# Side-chain replacements in a minibinder against a hydrogenase maturation protease

The target was a hydrogenase maturation protease from Actinomycetota.

Target sequence: MANALIICIGNVARGDDGVAHAVGSRLSATTMDGVVVLSAVDLDVAMAFDVAHADLFVVVDAQRRTEPPVVIEPIPIGSSGRATGHGMDAPTLLALASSLYDRAPSRALIVSVAAPVMGHGVGLSPVAEAACEEATSVVIDVIAAEPHA

Starting binder sequence: VYLIDVVEEIIKELLEILGIKEDEIKKLFYEPSFKKKVEGTELDKKEAEKLKEKLQILIEVYGESYGDDEDQEKTNKKLLKAIKKFIKDFLKNQ

This is the structural model for those sequences.
């Protein structure tokens, strides 16, 4: 198993914005050697060391849409943005990690999950629950496809 | 080159360019255990220059906050913690 870092981003107190954390909980319940699952509200510079030292880096994030339930894309390579006390985006964290530690994951992905109902309170809509199940399966497949070192 | 000299150069930049208050910087960087580690470390010239370049990347990414004082204070706190953590990570690889 390759070393994989899965970071699940969102706010569980804002409806479907908690969907990525739900994916993270399901992944953590599945025992997978060499897989680290983190859940947070924002991406942060404290994660840069772990990002730089992972073979596979995946960000799971909510997107306000009803469909498709899951989209998987490479993290864009390019201009870094800014960081604040409120966090940074995934391309910025990846670029920062690479610049600081002179290494990078061989594969870096964003997995976006359908999250149509954001706003009030804890809980997922039926659309987000179904998307969570599909996203969990997608991330497991991505992890299983990584070659052993 | 002494690591404390590199740290003091970065502190000067934080004070002068970003306007971060001196007592906030001193709280984080002059903690006795951290200060002792920094004072006890010597780097060759290439290591020192590389460390300076990496720390300046952090300053650039977090620099130039706009907004109210609370947002700037939170961003400054993040930057100071990031600098301290990076120095600790660097020392672990010595």
């Amino acid at each position: 198993m390759a070393n994989a870092l899965i970071i699940c981003i969102g706010n569980v107190a804002r409806g479907d914005d908690g969907v990525a954390h739900a994916v993270g909980s399901r992944l953590s319940a599945t025992t997978m050697d060499g897989v680290v699952v983190l859940s947070a509200v924002d991406l942060d510079v404290a994660m840069a060391f772990d990002v730089a030292h992972a073979d596979l880096f995946v960000v799971v994030d909510a997107q306000r849409r009803t469909e498709p339930p899951v989209v998987i894309e490479p993290i864009p390579i390019g201009s870094s943005g800014r960081a604040t006390g409120h966090g940074m985006d995934a391309p910025t964290l990846l670029a920062l990690a690479s610049s600081l530690y002179d290494r990078a994951p061989s594969r870096a992905l964003i997995v976006s999950v359908a999250a149509p109902v954001m706003g009030h309170g804890v809980g997922l809509s039926p659309v987000a629950e179904a998307a969570c199940e599909e996203a969990t399966s997608v991330v497991i497949d991505v992890i299983a496809a990584e070659p052993h070192a | 080159v002494y690591l404390i000299d590199v740290v003091e150069e970065i502190i000067k930049e934080l004070l002068e360019i970003l306007g971060i208050k001196e007592d906030e910087i001193k709280k984080l960087f002059y903690e006795p255990s951290f200060k002792k580690k920094v004072e006890g470390t010597e780097l060759d010239k290439k290591e020192a220059e590389k460390l300076k370049e990496k720390l300046q990347i952090l300053i650039e990414v977090y620099g130039e906050s706009y907004g109210d004082d609370e947002d700037q204070e939170k961003t400054n706190k993040k930057l100071l913690k990031a600098i301290k953590k990076f120095i600790k990570d660097f020392l672990k690889n010595q």

All structures and changes in binding described here were predicted by computer, and none was measured experimentally.

## K85R

The first variant replaced the binder's K85, a helix 5 lysine resting against target A46, with arginine. Predicted binding was stronger, and this became the parent sequence.

R85 hydrogen-bonded to the target's A46 backbone, packed against its F49 and formed a salt bridge with its D50. Arginine's broad, charged tip can serve several partners at once, which probably helped. The binder also shifted, bringing its L58 against target V45 and its V61 against target L96.

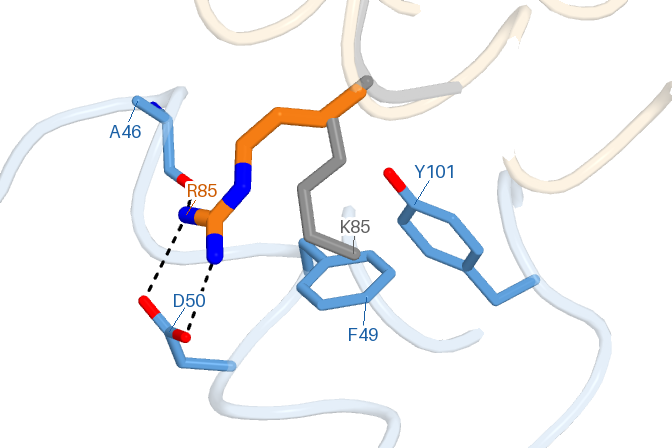
K85R, with the old side chain in gray, the new one in orange, and target A46, F49, D50 and Y101 in blue. These views use one predicted model apiece and draw its polar contacts as dashes; the description keeps to bonds found in a majority of the models.

## L58N

On binder helix 4, L58 sat against target V45, L96 and L100. Replacing it with asparagine was predicted to be strongly deleterious. The binder could no longer be placed reliably on the target, likely because a polar amide is a poor partner for three hydrophobic side chains.

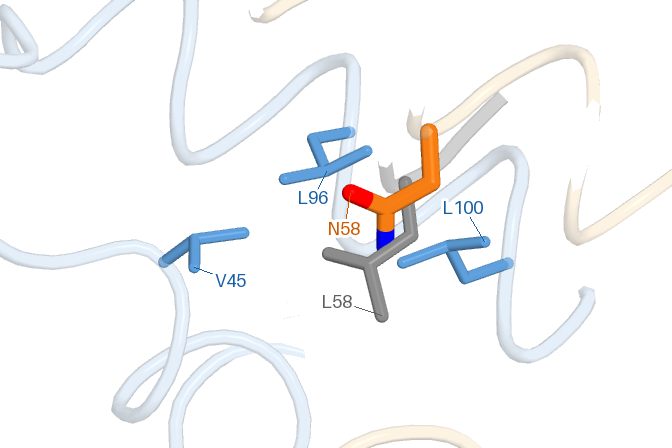
L58N beside target V45, L96 and L100.

## K54E

Glutamate replaced K54, a helix 4 residue that touched target L100, hydrogen-bonded to the target's S99 backbone and paired with its D102. The modelled interaction got much weaker, and no trustworthy bound arrangement emerged. Reversing the charge presumably turned attraction to D102 into repulsion, besides removing a hydrogen bond donor.

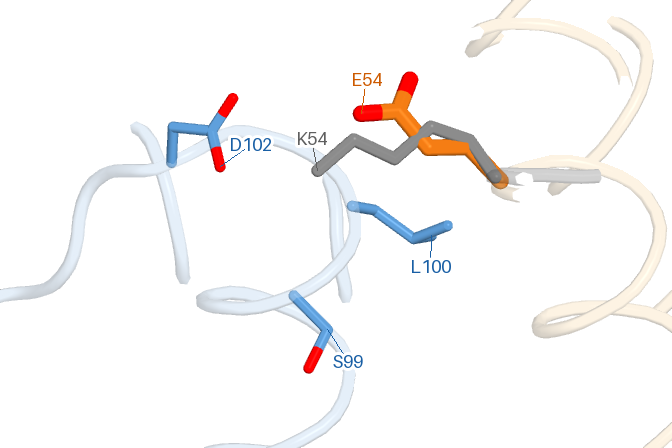
K54E overlaid on the parent's pose, with target S99, L100 and D102.

## S65F

Binder S65, on helix 4, touched target M88 and shared a backbone hydrogen bond with target G87. Phenylalanine here was predicted to diminish binding sharply.

The new residue contacted target R82, G87, M88 and T92, but its binder neighbors E64 and Y66 lost hydrogen bonds to the target backbone. The bulky ring may have won its contacts at the expense of the surrounding fit.

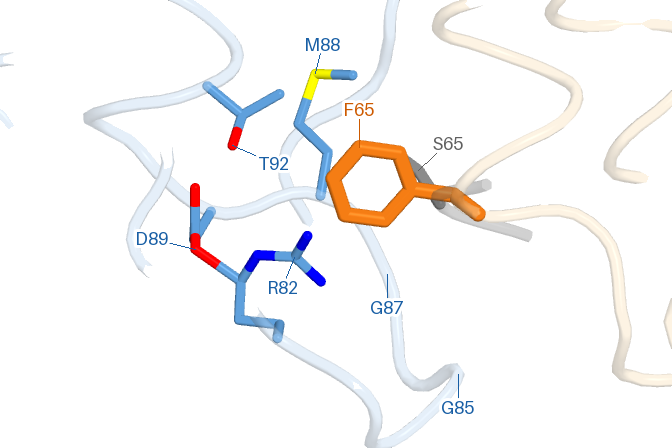
S65F among target R82, G85, G87, M88, D89 and T92.

## L58D and Y62E

Two helix 4 residues became acidic: L58, which contacted target V45, L96 and L100, and Y62, which also leaned on V45. The predicted effect was strongly negative, leaving no dependable model of the complex. Burying charges against a hydrophobic patch was probably costly, though the two replacements' shares could not be separated.

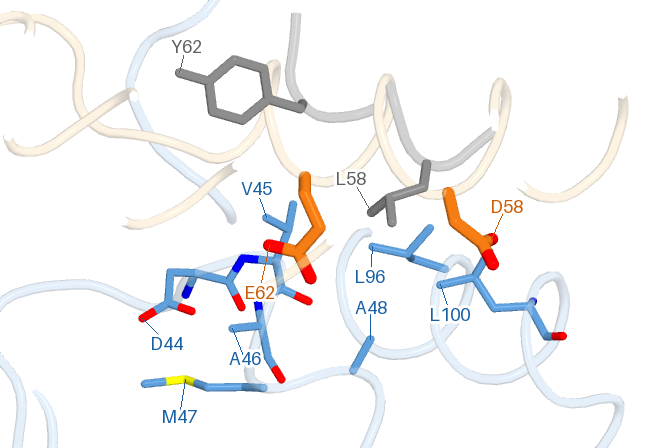
L58D and Y62E overlaid on the parent's pose, with target residues including V45, L96 and L100.

## R85Y

Tyrosine took the place of binder R85, which engaged target A46, F49 and D50. Predicted binding was far weaker. Y85 found no lasting partner, and the binder shifted, separating its L58 from target V45 and its V61 from target L96. A neutral ring apparently could not stand in for arginine's reach and charge.

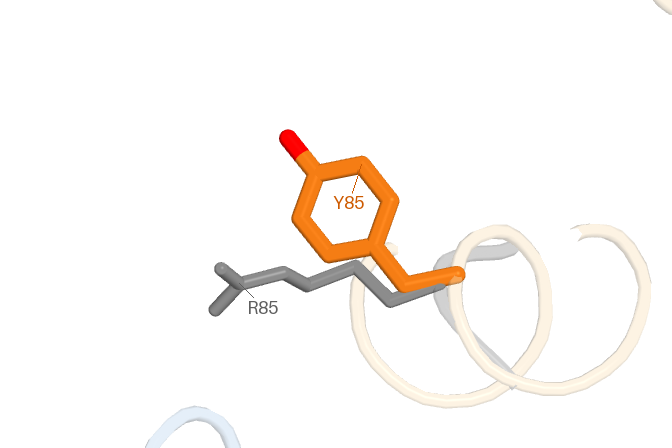
R85Y, with no target residue near enough to show.

## Y66H and R85W

This variant put histidine at binder Y66, a loop residue that touched target D44 and V45 and hydrogen-bonded to the target backbone at L43 and V45. It also put tryptophan at R85, the partner of target A46, F49 and D50. The pair was predicted to be highly deleterious.

In a shifted pose, H66 made no stable contact, while W85 lay against target V45 and A46 without the salt bridge. Polar interactions lost at either site could have been responsible.

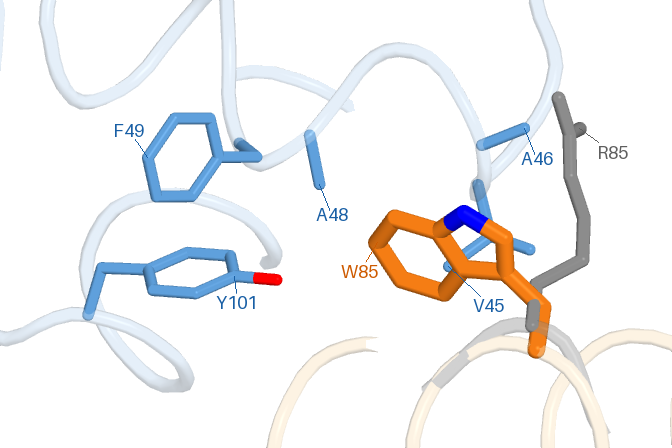
R85W from the double replacement, with target V45, A46, A48, F49 and Y101.

## E8K

E8, on binder helix 1, had no persistent contact with the target. Changing it to lysine was predicted to boost binding, and K8 joined R85 in the parent sequence.

The lysine made no persistent contact either, and binder Y66 stopped touching target D44, so the contacts did not explain the gain. A more favorable overall charge against this acidic target is one possibility.

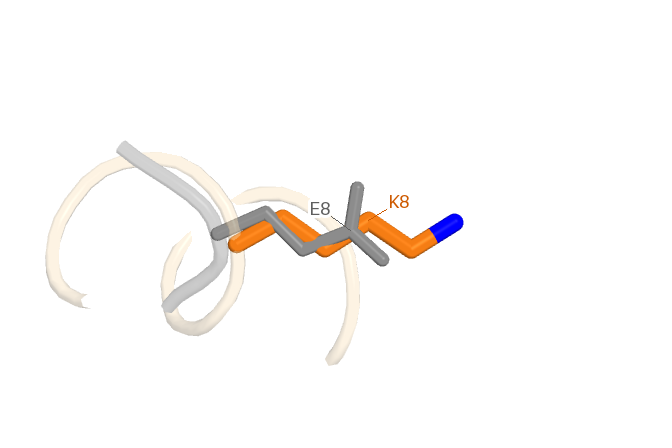
E8K, with no target residue within drawing distance.

## L58I

Binder L58, still nestled against target V45, L96 and L100, was changed to its isomer, isoleucine. The modelled interaction became much weaker. Of those three partners, I58 kept only L100. Isoleucine is similarly hydrophobic but branches closer to the backbone, suggesting that this site depended on leucine's shape as well as its greasiness.

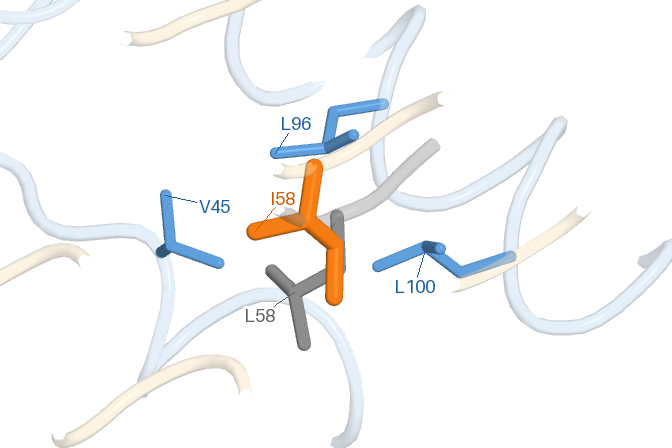
L58I with target V45, L96 and L100.

## F86L

On binder helix 5, F86 lay against target L100 and Y101. Leucine in its place had a large negative predicted effect.

L86 kept both partners, but the binder moved: its L58 left target L96, and its S65 and Y66 lost hydrogen bonds to the target backbone. The smaller side chain may have changed how the helices settled.

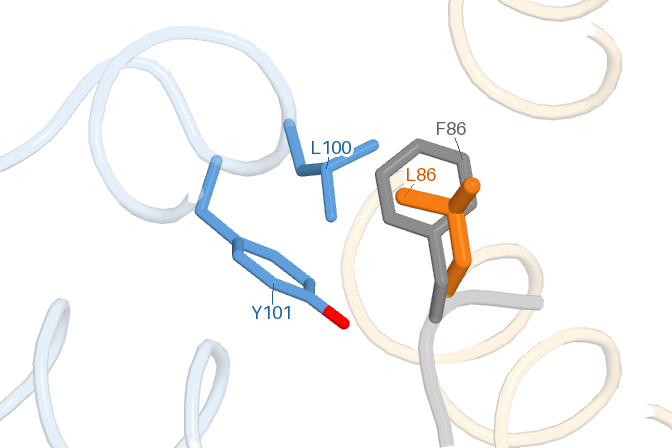
F86L next to target L100 and Y101.

## R85W

Tryptophan alone now replaced binder R85, the residue contacting target A46, F49 and D50. This was predicted to diminish binding greatly. W85 touched only F49, giving up the hydrogen bond and the salt bridge. Taken with the lysine and tyrosine results, this suggested that neither positive charge nor a flat surface alone matched arginine, which offers both.

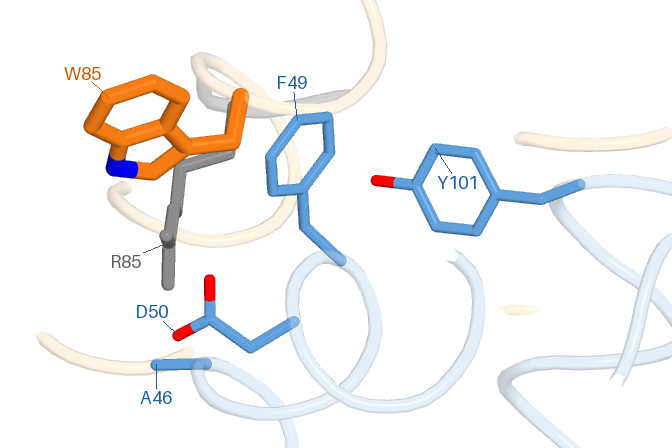
R85W with target A46, F49, D50 and Y101.

## D69N and L79A

Binder D69, in a loop that grazed target G85, became asparagine, while L79, on helix 5 and only brushing target V45, became alanine. Predicted binding was much weaker, with no reliable placement of the binder. Such faint contacts offered little explanation. L79 may have supported the binder's own fold, but neither replacement was tried alone.

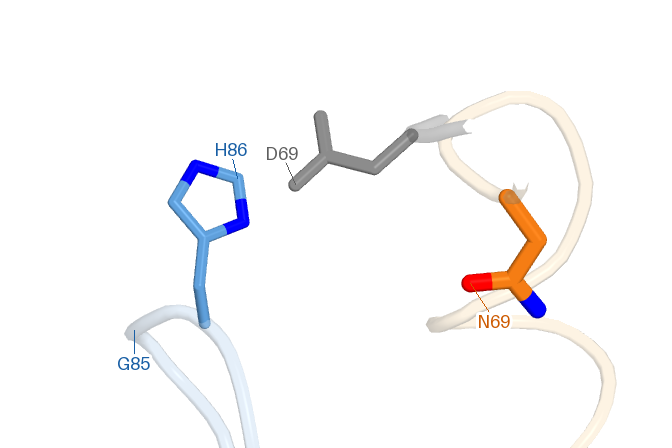
D69N near target G85 and H86.

## K78A and F86L

On helix 5, alanine replaced K78, which formed a salt bridge with target D44, and leucine again replaced F86, which touched target L100 and Y101. The combination was predicted to be beneficial, and both replacements entered the parent sequence.

A78 still touched D44 without the salt bridge, and L86 retained both partners. Binder K54 moved its hydrogen bond from the backbone of target S99 to that of L100. Because F86L alone had fared so poorly in the same parent, K78A evidently made the difference in this pairing, perhaps by letting the helix settle around the smaller leucine. Its effect without F86L was untested.

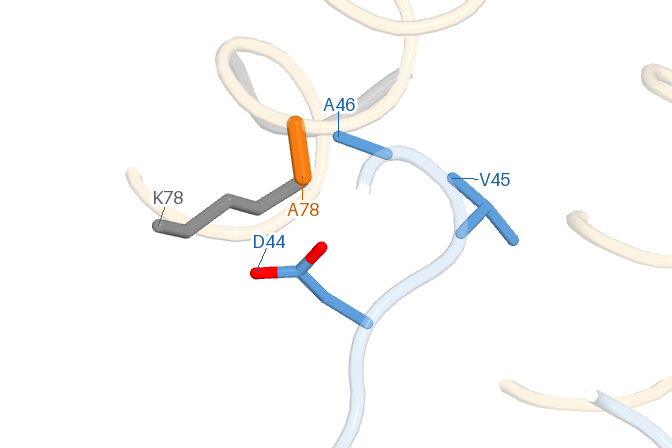
K78A beside target D44, V45 and A46.

## I57V and V61I

Two helix 4 residues traded identities: I57, which touched target S99, and V61, which touched target L96. The predicted effect was negative.

V57 contacted target L100 instead, and I61 stayed on L96. Farther along, binder S65 lost target M88, and binder Y66 lost its hydrogen bond to target L43. Redistributing bulk along the helix may have disturbed the fit at its end.

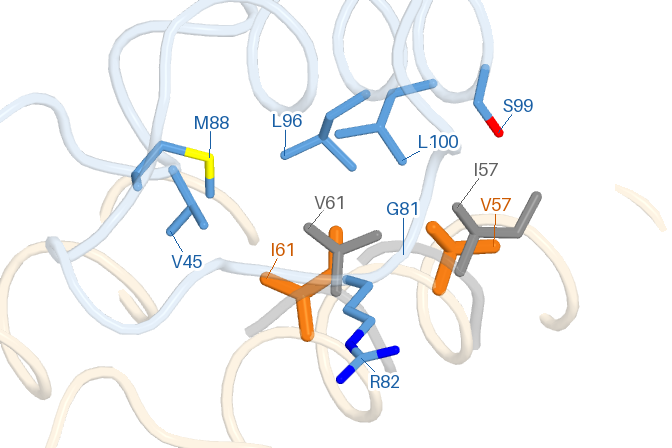
I57V and V61I, with target residues including M88, L96, S99 and L100.

## E70V

The binder's loop residue E70 lightly skimmed target G85, H86 and G87. Valine here was predicted to be neutral and was not kept. V70 remained in marginal contact with G85 and H86, consistent with a position that contributed little to the interface.

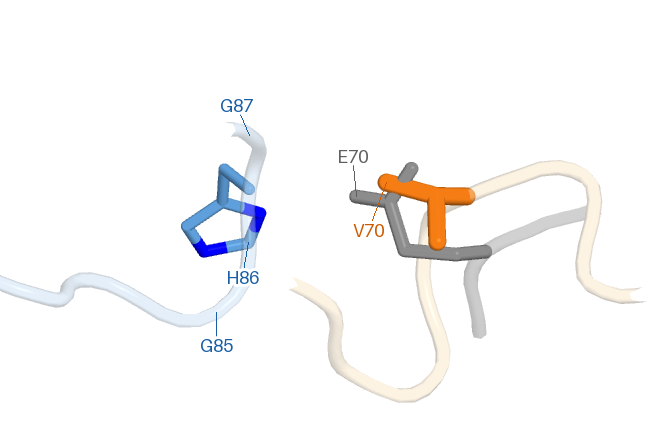
E70V near target G85, H86 and G87.

## E24Q and E42V

Glutamine replaced E24 on binder helix 2, and valine replaced E42 in a loop; neither glutamate had a regular target partner. Predicted binding was essentially unchanged, so the parent sequence stood.

Neither new residue engaged the target, although binder K54 and G67 gained hydrogen bonds to its backbone. Removing two negative charges to no benefit cast doubt on overall charge as a sufficient explanation for E8K.

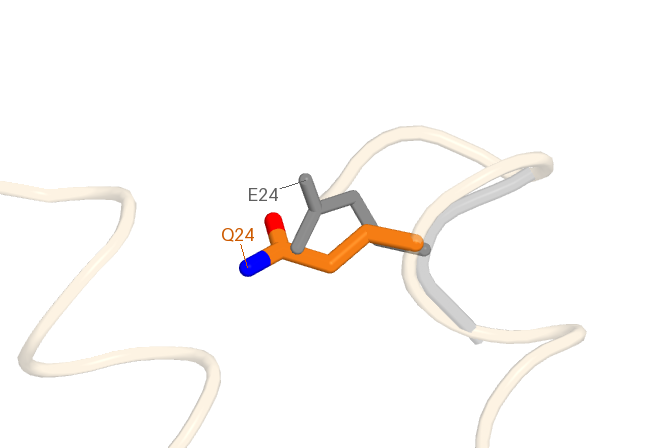
E24Q, with no target residue close enough to appear.

## The resulting design and the target's preferences

The best design carried E8K, K78A, K85R and F86L. Its predicted binding was far stronger than the starting binder's, and its interface was modelled with confidence.

Final binder sequence: VYLIDVVKEIIKELLEILGIKEDEIKKLFYEPSFKKKVEGTELDKKEAEKLKEKLQILIEVYGESYGDDEDQEKTNKALLKAIKRLIKDFLKNQ

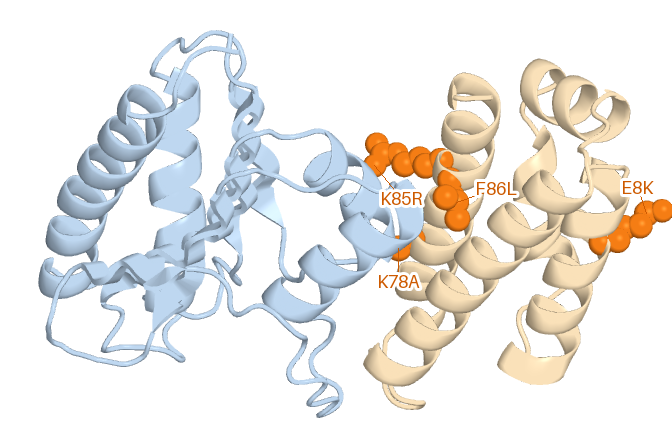
The final complex, with the target in pale blue, the binder in pale orange and the replaced side chains as orange spheres.

The predictions favored an interface carried by binder helices 4 and 5. At its hydrophobic center, they preferred leucine at position 58 against target V45, L96 and L100, flanked by binder I57, V61 and Y62. They also favored two positive side chains facing target acids: lysine at 54 for D102, and arginine at 85 for D50 and nearby A46 and F49. Small serine suited binder position 65, beside a Y66 that hydrogen-bonded to the target backbone. Leucine at 86 was favored only alongside alanine at 78, and lysine at 8 helped for reasons that remained unclear.

The predictions argued against polar or beta-branched residues at binder position 58, an acid at 54, and aromatic rings at 65 or 85. They also suggested caution in changing binder D69 and L79 together, even though both made little contact with the target.